Engineer: The target is Dehydrogenase/reductase SDR family member 6: MASPTGRLSGKRCMVTAAAQGIGRATVEAFLREGAALVVAVDINAEKLNELTSDRVVRRVLDVRDGEGIKALAMDHPDIDVLFNCAG

The starting nanobody, numbered sequentially along its chain, is: QVQLVESGGGLVQAGGSLRLSCAASGRTFSIYNMGWFRQAPGKEREFVAVVQSYDGKTDYAHSVKGRFTISRDNAKNTVYLQMNSLKPEDTAVYYCAVILDILNPSAVRYWGQGTQVTVSS

Co-folded model of the target and the binder:
């Protein structure tokens, strides 16, 4: 049963390693819990493209790229919840 | 913060060509999908073209497909729009953009200041 209030209602979330496995399941769970936005970060663009919800922003990025990670943080300044699956 | 500066706009006869350039600041240009949008007087800003960062694939608005070509040069932090077979209806301010989402070209995070393109009949 879906939660009546959604635990993440209105929240802006970010998930790394989001294209498959635990990360992907987390994206799907955040959407079910009412997240307003989920930034899904992964190196695998083809798998990210399978996340088709209008509430997902799909960012192709290697999390080991320190400059890229800094830019990612600046691009999405209002993240409420971070799930770091990449390591 | 990414700063985007467009150049290459101007007045051109119908049937003519122009090449727009957009110089981007910063060290992270290569991670961004880059695009062009345009806005004619009294109309909403509309998508023109995008080039993806990760594989270089391009996509175009139907109205420009076959006439416009987007390209990028990561070594120069620059994106280009080659506009051929220009029509009066292409008259607009053209904006360079950073598009964050690989599926939704409307997910623009950073805009340039724009460059005017005017196509006379």
């Amino acid at each position: 049963m879906a939660s009546p209030t959604g635990r993440l209602s209105g929240k802006r979330c970010m998930v790394t390693a989001a294209a498959q496995g635990i990360g992907r399941a987390t994206v799907e769970a955040f959407l079910r819990e009412g997240a307003a936005l989920v930034v899904a970060v992964d190196i695998n663009a083809e798998k990210l493209n399978e996340l088709t919800s209008d509430r997902v922003v799909r960012r192709v990025l290697d999390v080991r790229d320190g400059e890229g990670i800094k830019a990612l943080a600046m691009d999405h300044p209002d993240i409420d919840v971070l799930f770091n699956c990449a390591g | 913060q990414v700063q985007l500066v467009e150049s290459g706009g101007g007045l051109v006869q119908a049937g003519g060509s122009l090449r727009l350039s957009c110089a981007a600041s910063g060290r992270t240009f290569s991670i961004y999908n880059m695009g062009w949008f345009r806005q004619a007087p009294g109309k909403e800003r509309e998508f023109v073209a995008v080039v993806q960062s990760y594989d270089g694939k391009t996509d175009y608005a139907h109205s420009v497909k076959g006439r416009f070509t987007i390209s990028r040069d990561n070594a120069k932090n620059t994106v280009y729009l080659q506009m051929n077979s220009l029509k009066p209806e292409d008259t607009a301010v053209y904006y360079c953009a950073v598009i964050l989402d690989i599926l939704n070209p409307s997910a623009v995070r950073y805009w340039g200041q724009g460059t005017q393109v005017t196509v006379s009949s």

Analyst: All structures and binding outcomes here are predictions, with no experiment behind them.

Engineer: What does Y32I+N33P in CDR1 do?

Analyst: Binder Tyr32 lies against target Asp75 and hydrogen-bonds to it, while Asn33 has no stable contact. The pair is predicted to improve binding and becomes the reference, the design to beat. Ile32 only grazes target Arg59 and Asp75, and Pro33 stays off the target, but binder Arg27 gains a salt bridge to Asp75. The loop may settle differently, though this candidate cannot separate the two replacements.

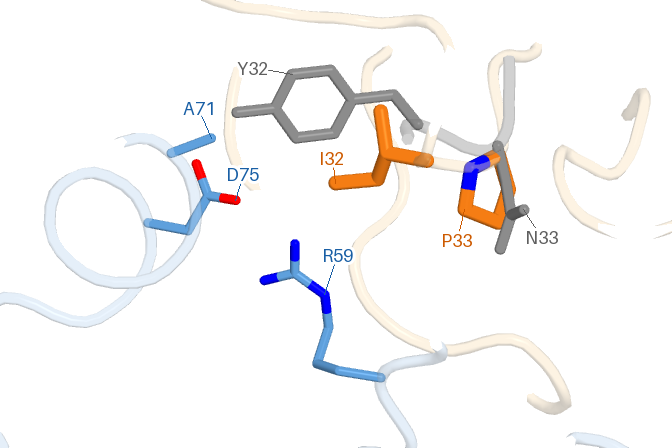
Y32I+N33P, with old side chains gray, new ones orange, and target Arg59, Ala71 and Asp75 blue. The close-ups each come from a single predicted structure, whose polar contacts are dashed; only those that persist from model to model count as bonds in the text.

Engineer: And P105Y in CDR3?

Analyst: Binder Pro105 has no lasting contact with the target. The candidate ranks about level, so the reference stays. Tyr105 finds no partner either. Elsewhere, CDR1 gains some packing while binder Asp101 loses a hydrogen bond.

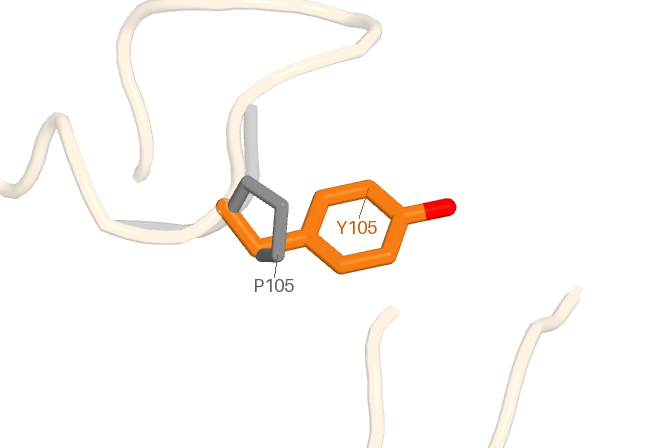
P105Y, with no target residue near enough to draw.

Engineer: What about P33N, restoring the asparagine?

Analyst: Binder Pro33 makes no steady target contact. Predicted affinity falls sharply without it. Asn33 makes none either, but contacts disappear elsewhere, including the hydrogen bond from binder Tyr110 to target Asp75. Proline restricts the backbone, so it may help by holding the neighbouring loops in position.

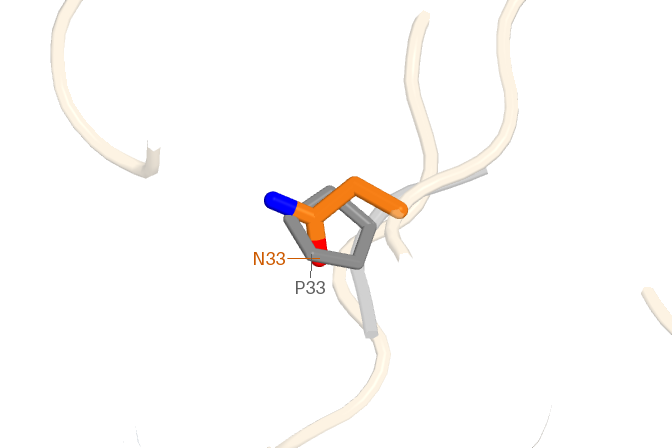
P33N, with no target residue within drawing range.

Engineer: How does D101Q fare?

Analyst: Asp101, in the binder's CDR3, rests against target Val57 and Arg58, forming a salt bridge with that arginine and a hydrogen bond to its backbone. The candidate ranks far lower and has no reliable docking position. Glutamine is longer and neutral, so losing the closely fitted charge pair is a likely cause.

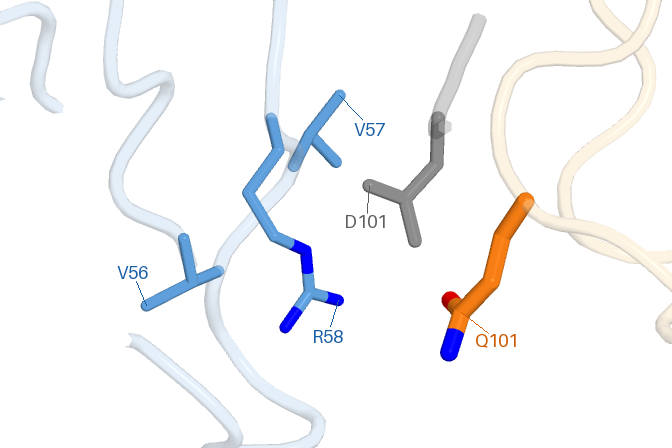
D101Q laid onto the reference pose, beside target Val56, Val57 and Arg58.

Engineer: What happens with L100F+R109N?

Analyst: Binder Leu100 sits against target Arg59, Asp75 and His76, and binder Arg109 hydrogen-bonds to the backbone of target Met74 and Asp75. The pair is predicted to impair binding greatly, and its placement is uncertain. The ring could be too bulky, the asparagine too short, or both.

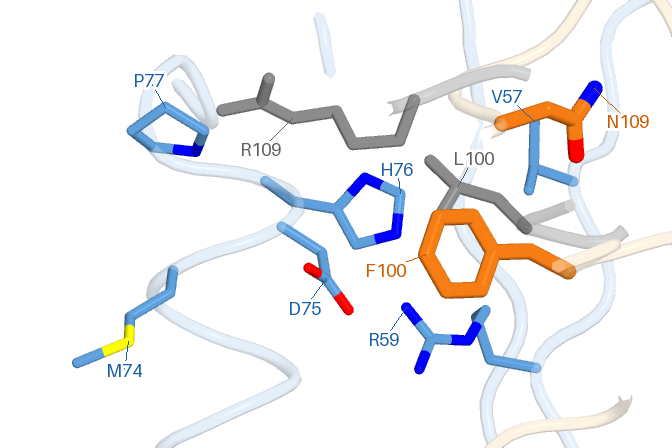
L100F+R109N near target Arg59, Met74, Asp75 and His76.

Engineer: And L100Y alone?

Analyst: This replaces the same leucine against target Arg59, Asp75 and His76, leaving binder Arg109 intact. It comes out far behind in the prediction, again without a dependable pose. An aromatic replacement at 100 can therefore do the damage alone, which suggests a space that suits leucine better than a large, flat ring.

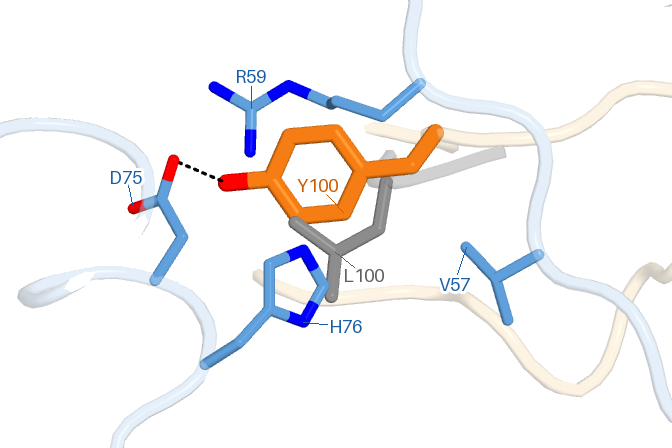
L100Y among target Val57, Arg59, Asp75 and His76.

Engineer: What comes of I31L+I102K?

Analyst: Binder Ile31 touches target Gly68. Binder Ile102 nestles among target Ala45, Leu48, Arg58 and Val60, with a backbone-to-backbone hydrogen bond to Arg58. Predicted affinity falls steeply. Leu31 reaches target Leu61 and Glu67, but Lys102 holds none of the old contacts. A positive charge probably fits poorly in a mostly nonpolar patch beside an arginine, although its effect is not isolated.

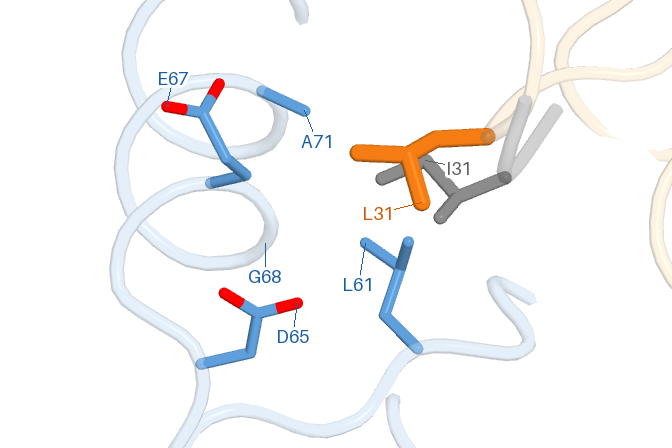
I31L near target Leu61, Glu67 and Gly68.

Engineer: What does A107V do?

Analyst: Ala107, in the binder's CDR3, has no regular target partner. The candidate ranks higher and becomes the reference. Val107 just brushes target Val57. A little extra nonpolar surface or a steadier loop may help, but so light a contact does not fully explain the gain.

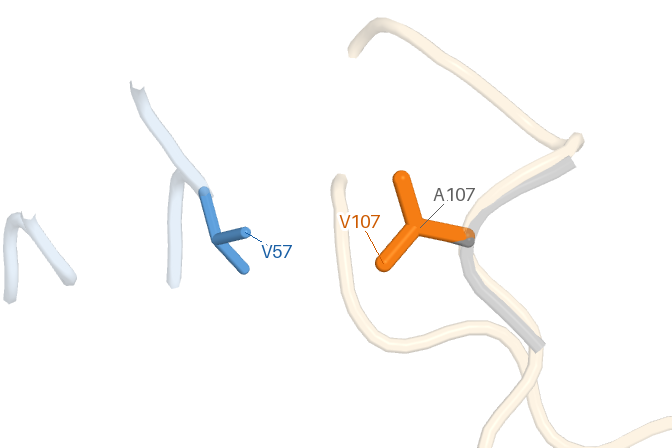
A107V beside target Val57.

Engineer: And I32Y, bringing back the tyrosine?

Analyst: Binder Ile32 only skims target Arg59 and Asp75. Predicted affinity is about unchanged, so the reference keeps isoleucine. Tyr32 recovers its hydrogen bond to Asp75, and binder Arg109 gains a salt bridge there, while other CDR1 packing is lost. Since either residue serves at 32, Pro33 looks like the source of the first candidate's gain.

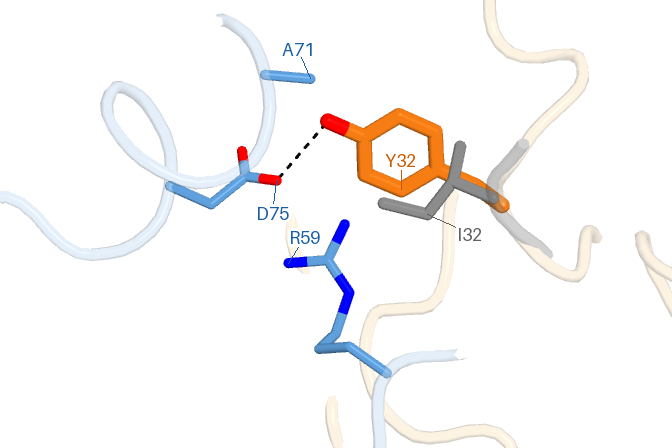
I32Y with target Arg59, Ala71 and Asp75.

Engineer: How about L103S+R109Q+Y110F?

Analyst: Binder Leu103 leans on target Arg58. Binder Arg109 bonds to the backbone of target Met74 and Asp75, which binder Tyr110 lightly touches. The candidate comes out far behind in the prediction and cannot be placed with confidence. It gives up a nonpolar side chain, a positive charge and a hydroxyl together, and any of these could matter.

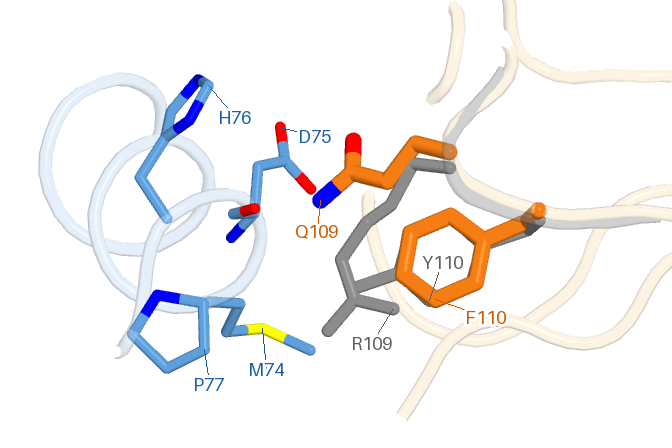
R109Q+Y110F laid onto the reference pose, near target Met74, Asp75 and His76.

Engineer: What is the result of I32K+Y54F+L103V?

Analyst: Binder Ile32 grazes target Arg59 and Asp75, Tyr54 in CDR2 covers target Ala45 and Val60, and Leu103 meets target Arg58. This candidate ranks much lower. Lys32 forms a salt bridge with Asp75, Phe54 keeps the same partners, and Val103 adds target Asn49. Binder Arg27 loses its own bridge to Asp75, so lysine may merely displace it, but the contacts do not explain so large a drop.

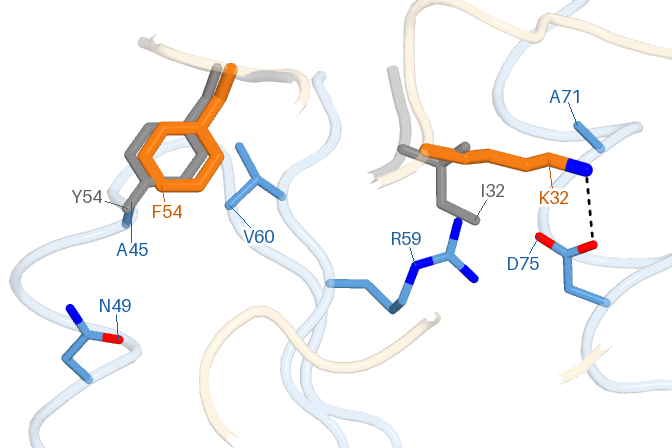
I32K+Y54F with target Ala45, Arg59, Val60 and Asp75.

Engineer: And L103I?

Analyst: Binder Leu103 rests on target Arg58. The prediction is essentially a tie, and the reference stands. Ile103 keeps that contact and adds target Asn49, suggesting that this position tolerates a different nonpolar shape of the same size.

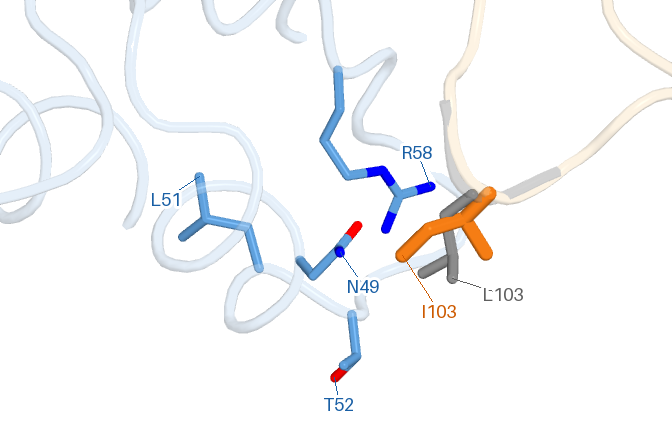
L103I near target Asn49, Thr52 and Arg58.

Engineer: What does I31E change?

Analyst: Binder Ile31 lies against target Gly68. Predicted binding holds about steady, and the replacement is not kept. Glu31 meets target Leu61 instead and forms no salt bridge. The position may be exposed enough to leave a charge in water.

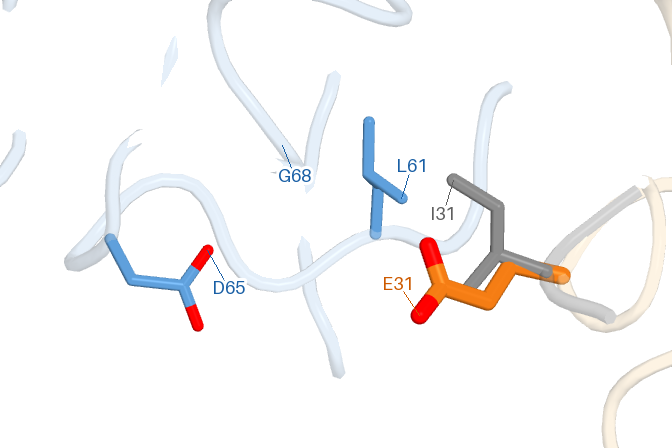
I31E beside target Leu61, Asp65 and Gly68.

Engineer: How does T28V+L100I+D101A compare?

Analyst: Binder Thr28 touches target Glu67, Leu100 fits against target Arg59 and Asp75, and Asp101 pairs with target Arg58. The combination is predicted to impair binding severely, leaving no trustworthy pose. Losing the aspartate is a plausible cause, given D101Q, but the other replacements may contribute.

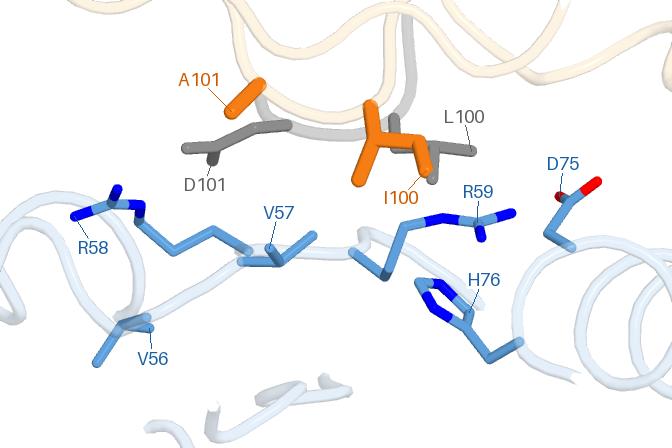
L100I+D101A laid onto the reference pose, with target Val57, Arg58, Arg59 and Asp75.

Engineer: What about R27Y+I102W+L103I?

Analyst: Binder Arg27 touches target Ala71 and Met74 and bridges to Asp75, while lying near the like charge of target Arg59. Binder Ile102 occupies the patch around target Leu48, and Leu103 contacts target Arg58. Predicted affinity falls a long way. Tyr27 trades the salt bridge for a hydrogen bond, and Ile103 again adds target Asn49. Trp102 keeps the backbone bond but loses Leu48, and binder Tyr54 comes off target Ala45. Since L103I alone is neutral, an oversized tryptophan is a reasonable suspect, though Tyr27 cannot be cleared.

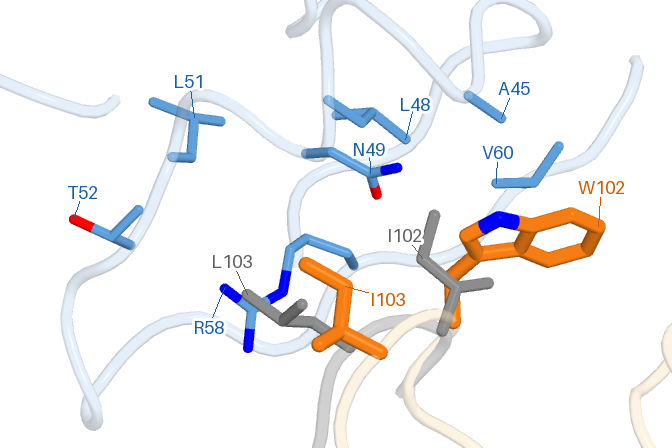
I102W+L103I among target Ala45, Leu48, Asn49, Arg58 and Val60.

Engineer: And R27I+I32Y+P105Y?

Analyst: Binder Arg27 pairs with target Asp75 close to target Arg59, Ile32 brushes both, and Pro105 has no stable partner. The candidate comes out ahead in the prediction and becomes the reference. Neither Ile27 nor Tyr105 holds a target contact. Tyr32 hydrogen-bonds to Asp75, binder Arg109 gains a salt bridge to it, and the backbone of binder Leu100 bonds to Arg59. I32Y and P105Y are each neutral in earlier candidates, so relief of the repulsion between Arg27 and Arg59 may matter. However, I32Y alone also removes that close approach without a gain, so the benefit may depend on the combination.

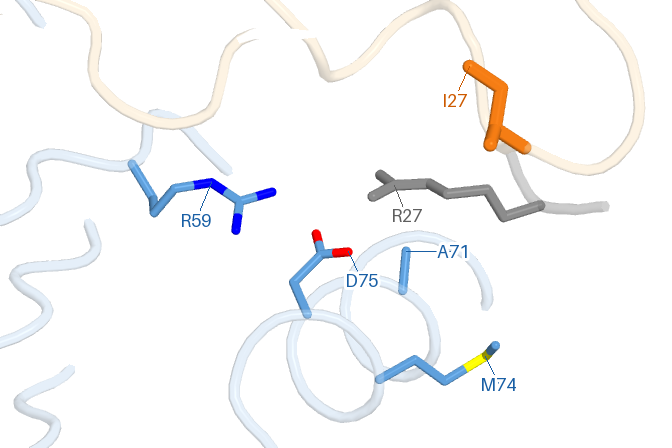
R27I near target Arg59, Ala71, Met74 and Asp75.

Engineer: Which design is best overall?

Analyst: That last candidate, which differs from the start by R27I+N33P+P105Y+A107V. It ranks far higher than the starting nanobody, and its interface is predicted with confidence. Its sequence is: QVQLVESGGGLVQAGGSLRLSCAASGITFSIYPMGWFRQAPGKEREFVAVVQSYDGKTDYAHSVKGRFTISRDNAKNTVYLQMNSLKPEDTAVYYCAVILDILNYSVVRYWGQGTQVTVSS

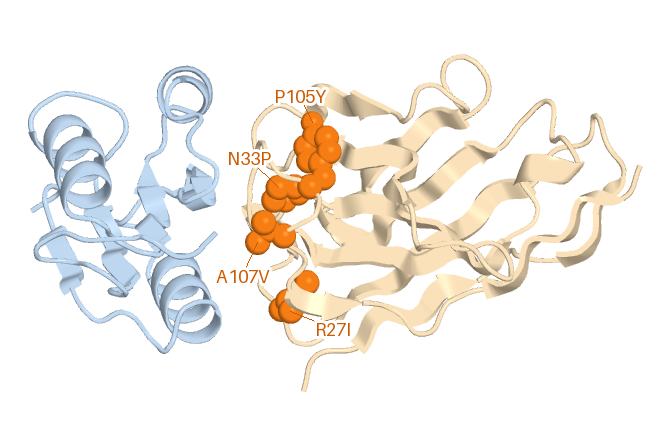
The final complex, with the target pale blue, the binder pale orange and side chains that differ from the start as orange spheres.

Engineer: What does this target want from a binder?

Analyst: The predictions favor a CDR3 that lies along the target strand from Val57 to Val60. Binder Leu100 supplies an aliphatic side chain against target Arg59 and Asp75, Asp101 a negative charge for target Arg58, and Ile102 both a backbone hydrogen bond and nonpolar packing against target Ala45, Leu48 and Val60. Around that core, binder Tyr32 and Arg109 engage target Asp75, and binder Tyr54 rests on target Val60.

They also favor binder Pro33 and Val107, despite little or no direct contact. There is some freedom in the binder: isoleucine or glutamate at 31, isoleucine or tyrosine at 32, leucine or isoleucine at 103, and proline or tyrosine at 105. They argue against an aromatic ring at 100, removing the charge at 101 and reverting Pro33. Lysine or tryptophan at 102 and the loss of Arg109 also look unfavorable, though that evidence comes only from combined replacements.